Substitutions in an antibody Fv against a DUF982 protein

The target is a DUF982 domain-containing protein from Hyphomicrobiales, possibly a single domain of it: MAEDHFEVVTIETDQPGRLANITNTRQAAERLTEKWPAAHKGALYRKAVKACVDHLRGKKDAGAVRKAFIGAAREADIFVREGRHFG

The starting Fv, with each chain numbered sequentially from its first residue: VH: QVQLQETGGGLVQPGGSMKISCVTSGFTDQFPNVSWVRQSPGKGLEWVAEIDGGDPDETTYYAPSVKGRFTVSRDDSQNMVYLQMNNLRAEDTGIYYCAQDDILELSLAYWGQGTTVTVSS VL: DIVLTQTPLTLPVSPGQRATISCRASQSLSLGSYSLLNWYQQKPGQPPKLLVHAASKLASGVPARFSGSGSGTDFTLTIHPVEPEDFATYYCQQYINDPLTFGGGTKLEIK

In silico complex, binder last:
């Protein structure tokens, strides 16, 4: 369940020039709980954490996590791309 | 100030039905998630049901022990959450609490005082 | 269902001493760095009151003499020093899987 893959979402990290590729709920949760920019924990961040929990509780699918995670990443201004595009 | 208050408990015969209510107030989010939790000497604290708040879904979830017999619903214009309990059994006896399911704390953060449901012949 | 086993069932302590309450989960409660284990206090005739969430984070207004620790499957609530108002029953609760489940409780008693 937490290992169910979704199409990649790419975000910036706190290290210049280093990106992170997120493909499942476990990875999203690790970013949100351990490595998220503290000043950017707004409403969409909270929705993304809830989506991760809902997926673990069997209430939502991995696509719901991905959608919420993209929203949180855009709110935090760390979103880079979705899918397999190079750039 | 966040507050929840249950009403509607009482005595009911096995096989009967009862509807209990939860009045909510003081939430900064428009439509809070609410869970029902019951407590009895034999089973302790037992999560029973949940109704999600907000857009677009008011999705409901149930513990296996009550699924098919209990229905949770809400009326957000009146800040009410309801638990309809059908085909009641002696093991449904207990104190029923409504509690706010808090997505920030991932916990049942605020609880009402509880209302007692007694299923007895 | 995730089973939470609390020990001891009854814990006699004197005010001023340290109380240590254990909760063991039948499977891991981890989500990233979070451990989704909560602690509640309940006094007779009252609802449960949230004390600790995410294993170690104190709820608003909870005195610093309460602390939670642990991860994975093994968790501890510590009260030091125990005050007279702390004699109550304490429950752990997991938030990782439906159905949400509670431990059986630990009654903290004077003596």
């Amino acid at each position: 369940m937490a290992e169910d893959h979704f199409e990649v979402v790419t975000i910036e990290t706190d290290q210049p020039g280093r990106l992170a590729n997120i493909t499942n709920t476990r990875q999203a949760a690790e970013r949100l709980t351990e490595k998220w920019p503290a000043a950017h924990k707004g409403a969409l961040y909270r929705k993304a954490v809830k989506a991760c929990v809902d997926h673990l509780r069997g209430k939502k699918d991995a696509g719901a996590v991905r959608k919420a995670f993209i929203g949180a990443a855009r709110e935090a201004d760390i979103f880079v791309r979705e899918g397999r595009h190079f750039g | 100030q966040v507050q929840l208050q249950e009403t509607g408990g009482g005595l009911v015969q096995p096989g009967g039905s009862m509807k209990i209510s939860c009045v909510t107030s003081g939430f900064t989010d428009q439509f809070p998630n609410v869970s029902w939790v019951r407590q009895s000497p034999g089973k302790g604290l037992e999560w029973v049901a949940e109704i999600d708040g907000g857009d677009p879904d008011e999705t409901t979830y149930y513990a296996p022990s009550v699924k098919g017999r209990f229905t949770v619903s809400r009326d957000d214009s009146q800040n009410m959450v309801y638990l309809q309990m059908n085909n009641l059994r002696a093991e449904d006896t207990g104190i029923y609490y409504c509690a706010q399911d808090d997505i920030l704390e991932l916990s049942l953060a605020y609880w009402g005082q509880g209302t007692t449901v007694t299923v007895s012949s | 269902d995730i089973v939470l086993t609390q020990t001891p069932l009854t814990l006699p302590v004197s005010p001023g001493q340290r109380a240590t309450i254990s909760c063991r989960a039948s499977q891991s409660l981890s989500l990233g760095s979070y451990s989704l284990l909560n602690w509640y206090q309940q006094k007779p005739g009252q609802p449960p009151k949230l004390l600790v969430h995410a294993a170690s984070k104190l709820a608003s207004g909870v005195p610093a003499r309460f602390s939670g620790s642990g991860s994975g499957t093994d968790f501890t609530l510590t009260i030091h020093p125990v005050e007279p108002e702390d004699f109550a029953t304490y429950y752990c609760q997991q938030y990782i899987n439906d159905p949400l489940t509670f431990g059986g409780g630990t009654k903290l008693e004077i003596k």

All structures and outcomes here are computed predictions, and none has been tested by experiment.

1. What happens when heavy-chain asparagine 33, in CDR-H1, is changed to phenylalanine? Result: The variant scores far below the starting design, which remains the incumbent. Asn33 only grazes target Lys50, yet with phenylalanine there the complex cannot be modelled with confidence. So light a contact hardly explains the loss; perhaps the site has no room for a large ring.

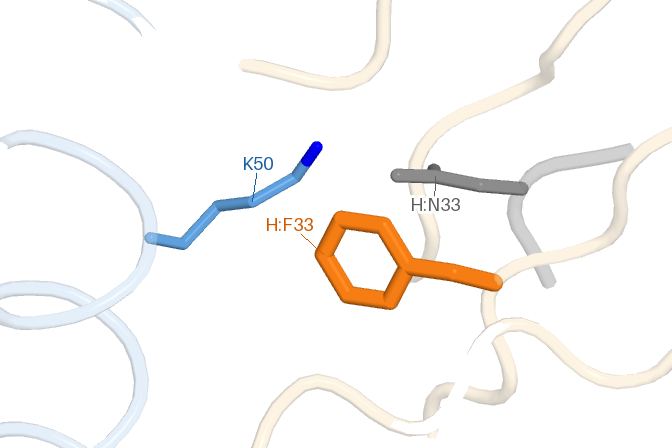
Heavy-chain asparagine 33 to phenylalanine beside target Lys50, with the old side chain gray, the new one orange and the target blue. Each close-up shows one of several predicted models, with close polar atoms joined by dashes; the text goes by what most predictions agree on, which may be fewer bonds.

2. How does changing light-chain aspartate 98 to asparagine, in CDR-L3, affect the design? Result: It is a far better predicted binder and becomes the incumbent. Asp98 forms salt bridges with target Arg57 and Lys59, whereas Asn98 hydrogen-bonds to Arg57 and still lies against it. Light-chain Leu31 also reaches target Cys52, and light-chain Asn97 gains a hydrogen bond to the backbone of target Leu56. Heavy-chain Glu50 already pairs with Arg57 and Lys59, so a neutral group of the same size may relieve crowding of negative charge and let the loop settle.

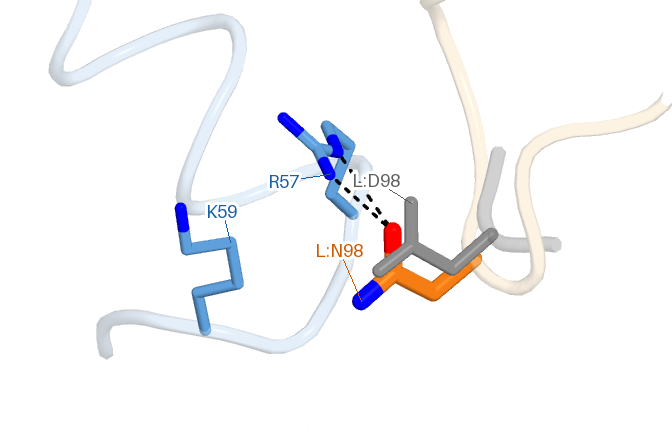
Light-chain aspartate 98 to asparagine, with target Arg57 and Lys59.

3. In CDR-H2, what comes of changing heavy-chain aspartate 52 to threonine? Result: The variant underperforms in silico by a wide margin and is dropped. In the incumbent, Asp52 makes a salt bridge with target Lys59, a residue that Thr52 merely brushes. A neutral hydroxyl is probably a poor replacement for a carboxylate facing lysine. Whether an acid can be spared evidently depends on its position.

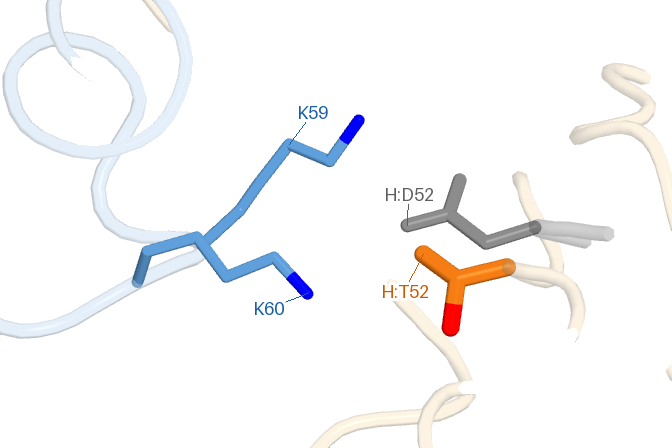
Heavy-chain aspartate 52 to threonine, with target Lys59 and Lys60.

4. Suppose we change light-chain asparagine 98 to glutamate: how does the design fare? Result: It is far inferior by the score, so Asn98 stays. Glu98 rests against target Arg57 and forms a salt bridge with target Lys59, but lacks asparagine's hydrogen bond to Arg57. Heavy-chain Glu50 loses its salt bridge to Arg57, while light-chain Leu31 and Leu36 part from target Cys52 and Val53, respectively. The longer, charged side chain seems to win its ion pair at its neighbours' expense.

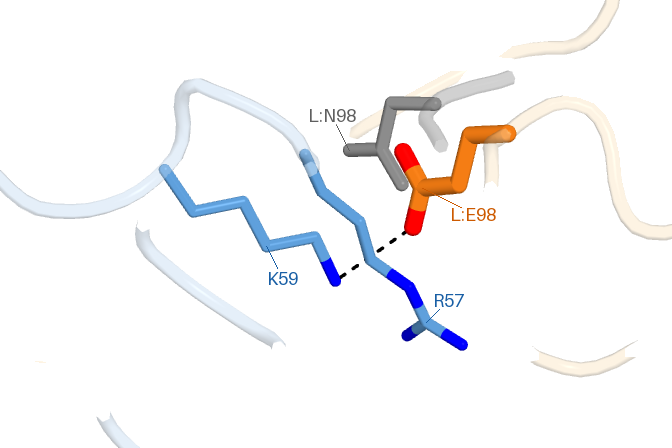
Light-chain asparagine 98 to glutamate, with target Arg57 and Lys59.

5. What is the effect of heavy-chain leucine 106 to alanine, in CDR-H3? Result: This variant scores below the incumbent and is set aside. Leu106 lies against target Lys50 and Val53, while Ala106 makes no lasting contact. Leucine can cover both a valine and the hydrocarbon stem of a lysine, and a methyl group is presumably too short to do so.

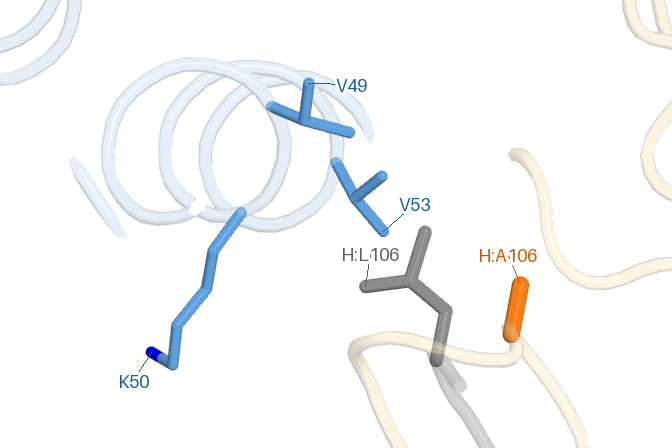
Heavy-chain leucine 106 to alanine, with target Val49, Lys50 and Val53.

6. Turning to CDR-L1, what follows from light-chain tyrosine 34 to leucine? Result: The variant outperforms the incumbent in silico and replaces it. Tyr34 sits against target Thr33 and Val49 and hydrogen-bonds to target Tyr45; Leu34 only skims Thr33, Val49 and Val53. Nearby, light-chain Leu31 gains contact with Val53 and light-chain Ser33 adds a hydrogen bond to Thr33, although heavy-chain Leu106 loses its contact with Val53. The benefit may be indirect, with leucine letting the rest of the loop fit the target's helices more closely.

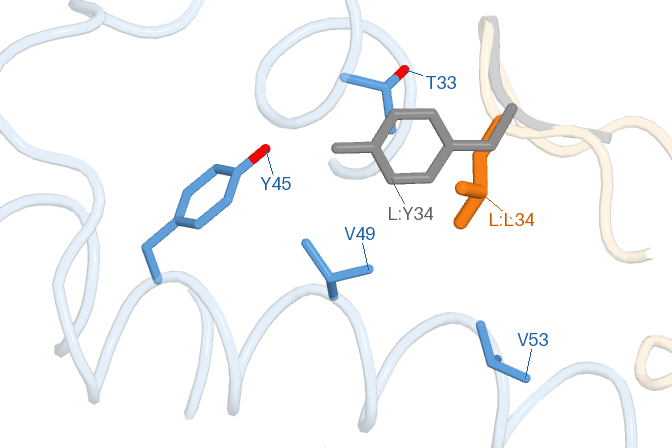
Light-chain tyrosine 34 to leucine, with target Thr33, Tyr45, Val49 and Val53.

7. What should we expect from light-chain asparagine 98 to glutamine? Result: It is a much poorer predicted binder, and Asn98 is kept. Gln98 still touches target Arg57, but its hydrogen bond goes to target Lys59, and the binder shifts on the target. Heavy-chain Glu50 and Asp52 lose their salt bridges to this Arg57–Lys59 patch. Asp52 pairs with target Lys50 instead, and heavy-chain Ile103 and Leu104 meet target Val49 and Tyr45. Taken with aspartate and glutamate, this suggests that position 98 needs both a neutral group and asparagine's short reach.

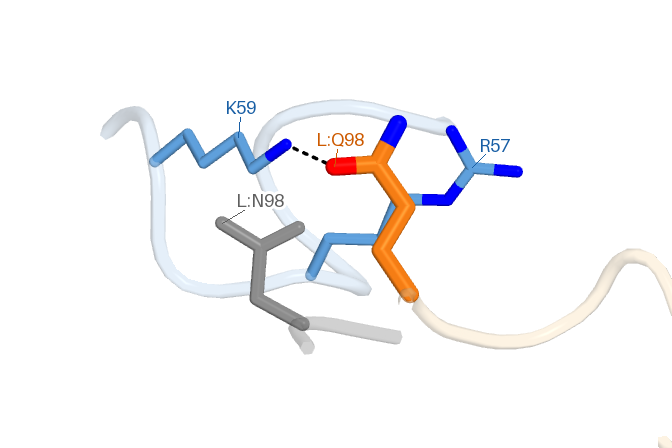
Light-chain asparagine 98 to glutamine, with target Arg57 and Lys59.

8. How do heavy-chain glutamate 50 to tyrosine, in CDR-H2, and light-chain serine 33 to asparagine, in CDR-L1, perform together? Result: The pair scores far below the incumbent, and neither is retained. Tyr50 leans on target Arg57 but cannot make glutamate's salt bridges to Arg57 and Lys59. Heavy-chain Asp52 and Tyr61 also let go of Lys59, with Tyr61 now touching target Gly58. On the light chain, Asn33 hydrogen-bonds to target Glu30 in place of serine's bonds to target Thr33 and Glu34. Both polar anchors are disturbed, so the blame cannot be apportioned.

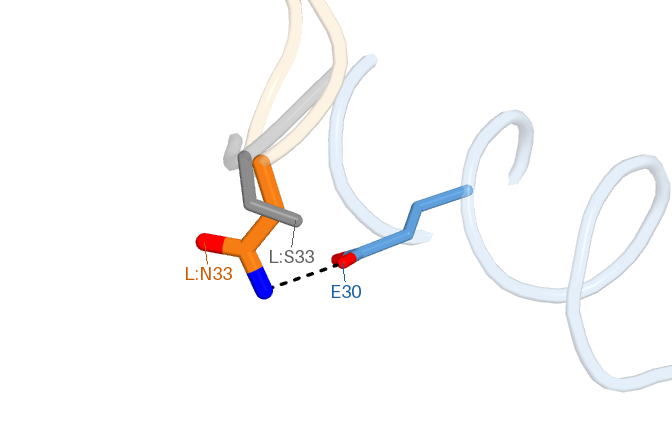
Light-chain serine 33 to asparagine near target Glu30, with the old binder superimposed on the new pose.

9. Within CDR-L1, what happens with light-chain serine 30 to glutamate plus light-chain leucine 34 to threonine? Result: The variant is far inferior by the score and is discarded. Position 30 has no persistent target contact in either form, and Thr34 keeps only a faint touch on target Thr33. Light-chain Leu31 loses target Val53, heavy-chain Ile103 and Leu106 lose target Lys47 and Lys50, and heavy-chain Asp52 comes close to the like-charged target Asp54. The interface appears to loosen across both chains, but either substitution could be responsible.

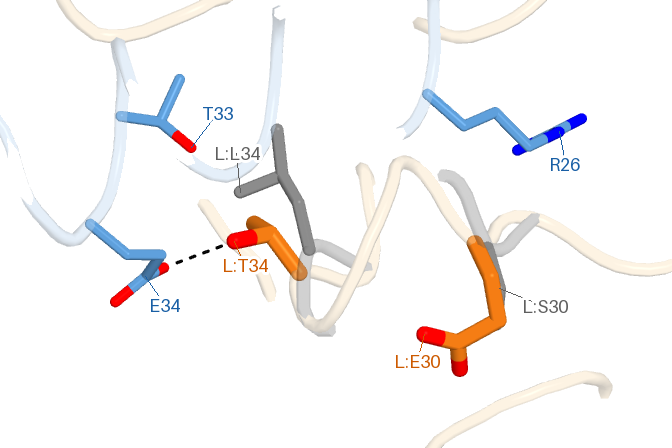
Light-chain leucine 34 to threonine and serine 30 to glutamate, with target Arg26, Thr33 and Glu34 and the old binder superimposed on the new pose.

10. Where does light-chain isoleucine 96 to tyrosine, in CDR-L3, leave the design? Result: It scores about level with the incumbent, which keeps Ile96. Either side chain rests on target Leu56, so the ring apparently supplies a comparable nonpolar surface. Light-chain Asn97 loses its hydrogen bond to the Leu56 backbone and heavy-chain Ile103 loses target Lys47, with no clear net cost.

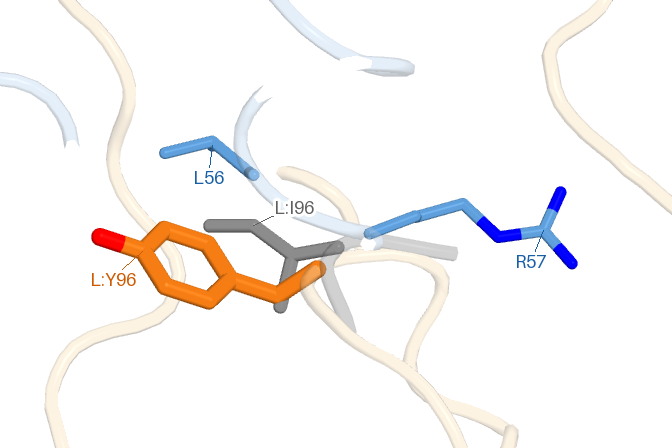
Light-chain isoleucine 96 to tyrosine, with target Leu56 and Arg57.

11. What does light-chain leucine 31 to tryptophan do in CDR-L1? Result: The variant heavily underperforms in silico, so Leu31 remains. Leucine nestles among target Ala29, Cys52, Val53 and Leu56. Trp31 keeps these except Val53 and extends to target Ala2 and Thr25, but the binder moves. Heavy-chain Ile103, Leu104 and Leu106 lose target Lys47, Arg46 and Lys50, respectively, and Ile103 meets target Val49. Heavy-chain Asp52 gains a salt bridge to Lys50 but nears the acidic target Asp54. The indole is probably too bulky to fit without displacing the rest of the interface.

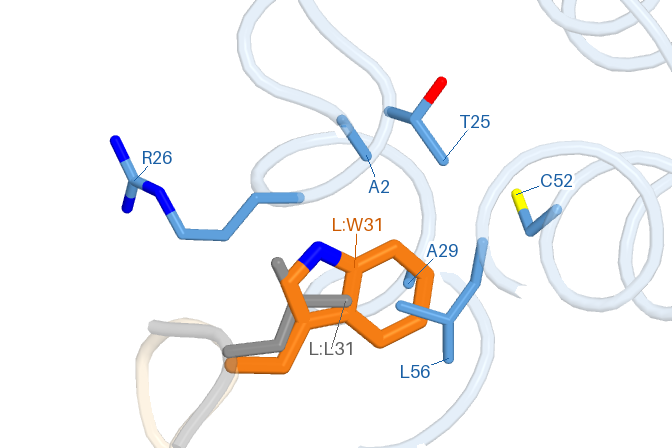
Light-chain leucine 31 to tryptophan, with target Ala2, Thr25, Arg26, Ala29, Cys52 and Leu56 and the old binder superimposed on the new pose.

12. And how does light-chain leucine 31 to glutamine compare? Result: It is a far poorer predicted binder than the incumbent and is not kept. No reliable pose emerges, so there are no new contacts to read. Glutamine is near leucine in size, but its amide would find few hydrogen-bond partners in the nonpolar patch that Leu31 occupies. Together with tryptophan, it suggests that both size and hydrophobicity matter here.

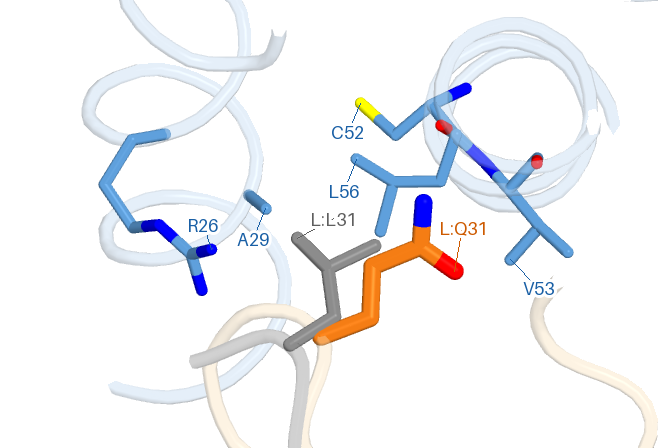
Light-chain leucine 31 to glutamine, with target Arg26, Ala29, Cys52, Val53 and Leu56 and the variant overlaid on the earlier design's pose.

13. What happens with heavy-chain glutamate 50 to phenylalanine? Result: The variant scores far below the incumbent, and Glu50 stays. Phenylalanine removes the charge that pairs with target Arg57 and Lys59, and the modelling yields no trustworthy arrangement of the complex. This substitution comes alone, so it shows that position 50 is sensitive in its own right. It also agrees with the tyrosine variant in suggesting that a ring cannot stand in for this carboxylate.

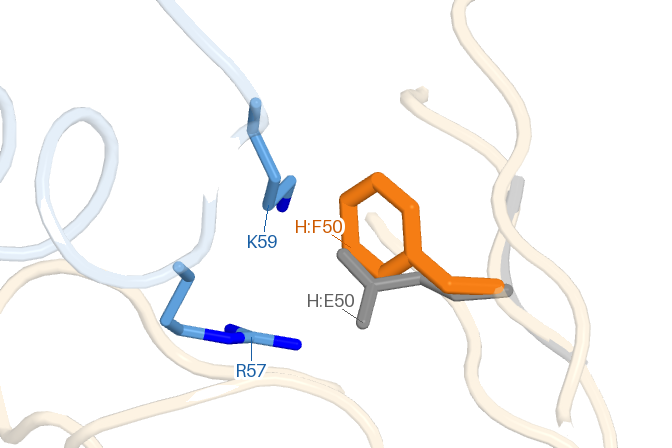
Heavy-chain glutamate 50 to phenylalanine, with target Arg57 and Lys59 and the variant overlaid on the earlier design's pose.

14. What comes of combining heavy-chain glutamate 58 to aspartate, in CDR-H2, with heavy-chain leucine 104 to aspartate, in CDR-H3? Result: The variant is superior by the score, and both substitutions pass into the new incumbent. Neither acid at position 58 engages the target consistently. Leu104 simply lies against target Arg46, whereas Asp104 forms a salt bridge with it. Matching the arginine's charge is a plausible source of the gain, but neither substitution is tried alone, so the credit stays with the pair.

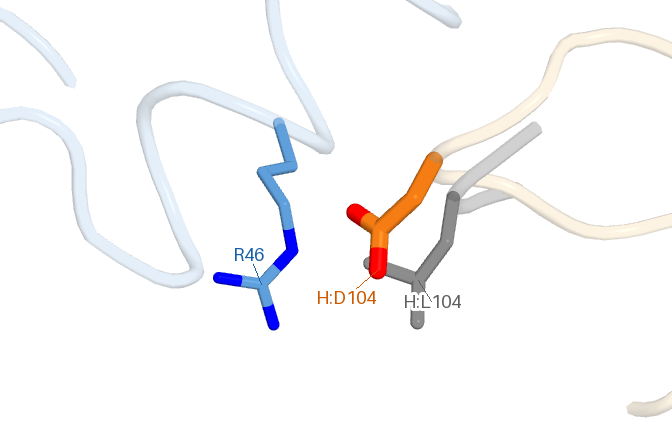
Heavy-chain leucine 104 to aspartate, with target Arg46.

15. How does the design respond to light-chain leucine 34 to histidine, in CDR-L1, with light-chain tyrosine 95 to glycine, in CDR-L3? Result: It underperforms badly in silico, leaving the incumbent in place. His34 presses on target Thr33, which leucine only skims. Tyr95 covers target Val53 and Arg57 and hydrogen-bonds to the arginine, while Gly95 offers just a backbone hydrogen bond to it. Heavy-chain Glu50 loses its salt bridge to Arg57, and light-chain Leu31 loses target Val53 and Leu56. Removing the ring may hollow out the interface, though a contribution from histidine cannot be excluded.

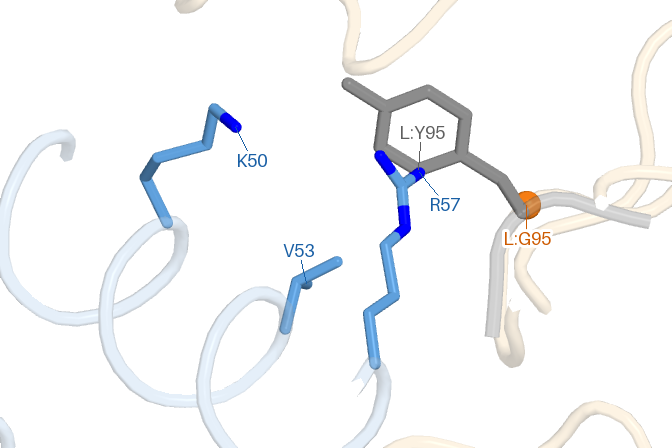
Light-chain tyrosine 95 to glycine, with target Lys50, Val53 and Arg57.

16. What is the effect of light-chain leucine 100 to glutamine, in CDR-L3? Result: This is a much poorer predicted binder, and Leu100 is retained. Both side chains lie against target Arg57, and the only contact lost is a hydrogen bond from light-chain Ser33 to target Thr33. The contacts do not account for so large a drop. Possibly a nonpolar neighbour holds the arginine in place better than an amide does.

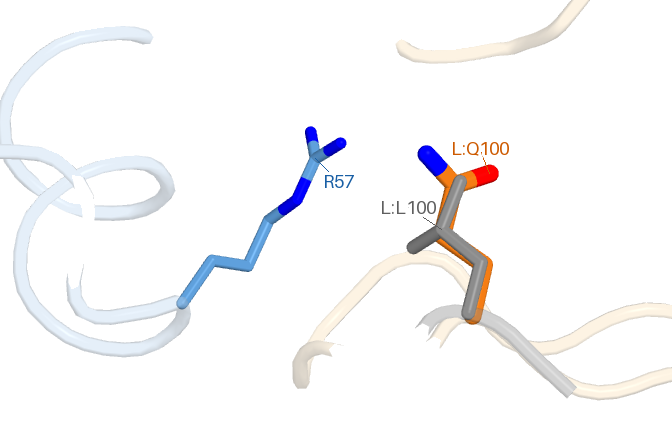
Light-chain leucine 100 to glutamine, with target Arg57.

The best design overall is variant 14, which scores far above the start and has a confidently predicted interface. It carries light-chain aspartate 98 to asparagine and tyrosine 34 to leucine, along with heavy-chain glutamate 58 to aspartate and leucine 104 to aspartate.

Its sequence is: VH: QVQLQETGGGLVQPGGSMKISCVTSGFTDQFPNVSWVRQSPGKGLEWVAEIDGGDPDDTTYYAPSVKGRFTVSRDDSQNMVYLQMNNLRAEDTGIYYCAQDDIDELSLAYWGQGTTVTVSS VL: DIVLTQTPLTLPVSPGQRATISCRASQSLSLGSLSLLNWYQQKPGQPPKLLVHAASKLASGVPARFSGSGSGTDFTLTIHPVEPEDFATYYCQQYINNPLTFGGGTKLEIK

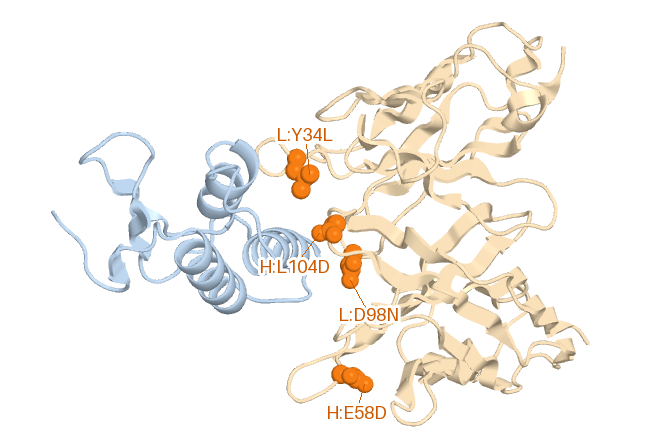
The whole final complex, with the target pale blue, the binder pale orange and the side chains that differ from the start shown as orange spheres.

What does this target want from a binder? Around target Arg57 and the loop residue Lys59, the predictions favor acids at heavy-chain positions 50 and 52, with a short, neutral asparagine at light-chain 98. Light-chain Tyr95 and Leu100 flank the arginine, and heavy-chain framework residue Tyr61 lies against the lysine and hydrogen-bonds to its backbone. An aspartate at heavy-chain 104 appears to suit target Arg46, though the evidence comes from a paired substitution.

On the helical surface formed by target Ala29, Cys52, Val53 and Leu56, the predictions favor medium-sized nonpolar side chains, notably leucine at light-chain 31 and heavy-chain 106. Light-chain 96 accepts isoleucine or tyrosine. Leucine is preferred to tyrosine at light-chain 34, next to Ser33, which hydrogen-bonds to target Thr33 and Glu34.

They disfavor phenylalanine at heavy-chain 33 or 50, threonine at heavy-chain 52 and alanine at heavy-chain 106. On the light chain, they disfavor a charged or longer side chain at 98, a bulky or polar one at 31, and glutamine at 100. An added salt bridge or a larger side chain is unlikely to help if it unseats the contacts around it.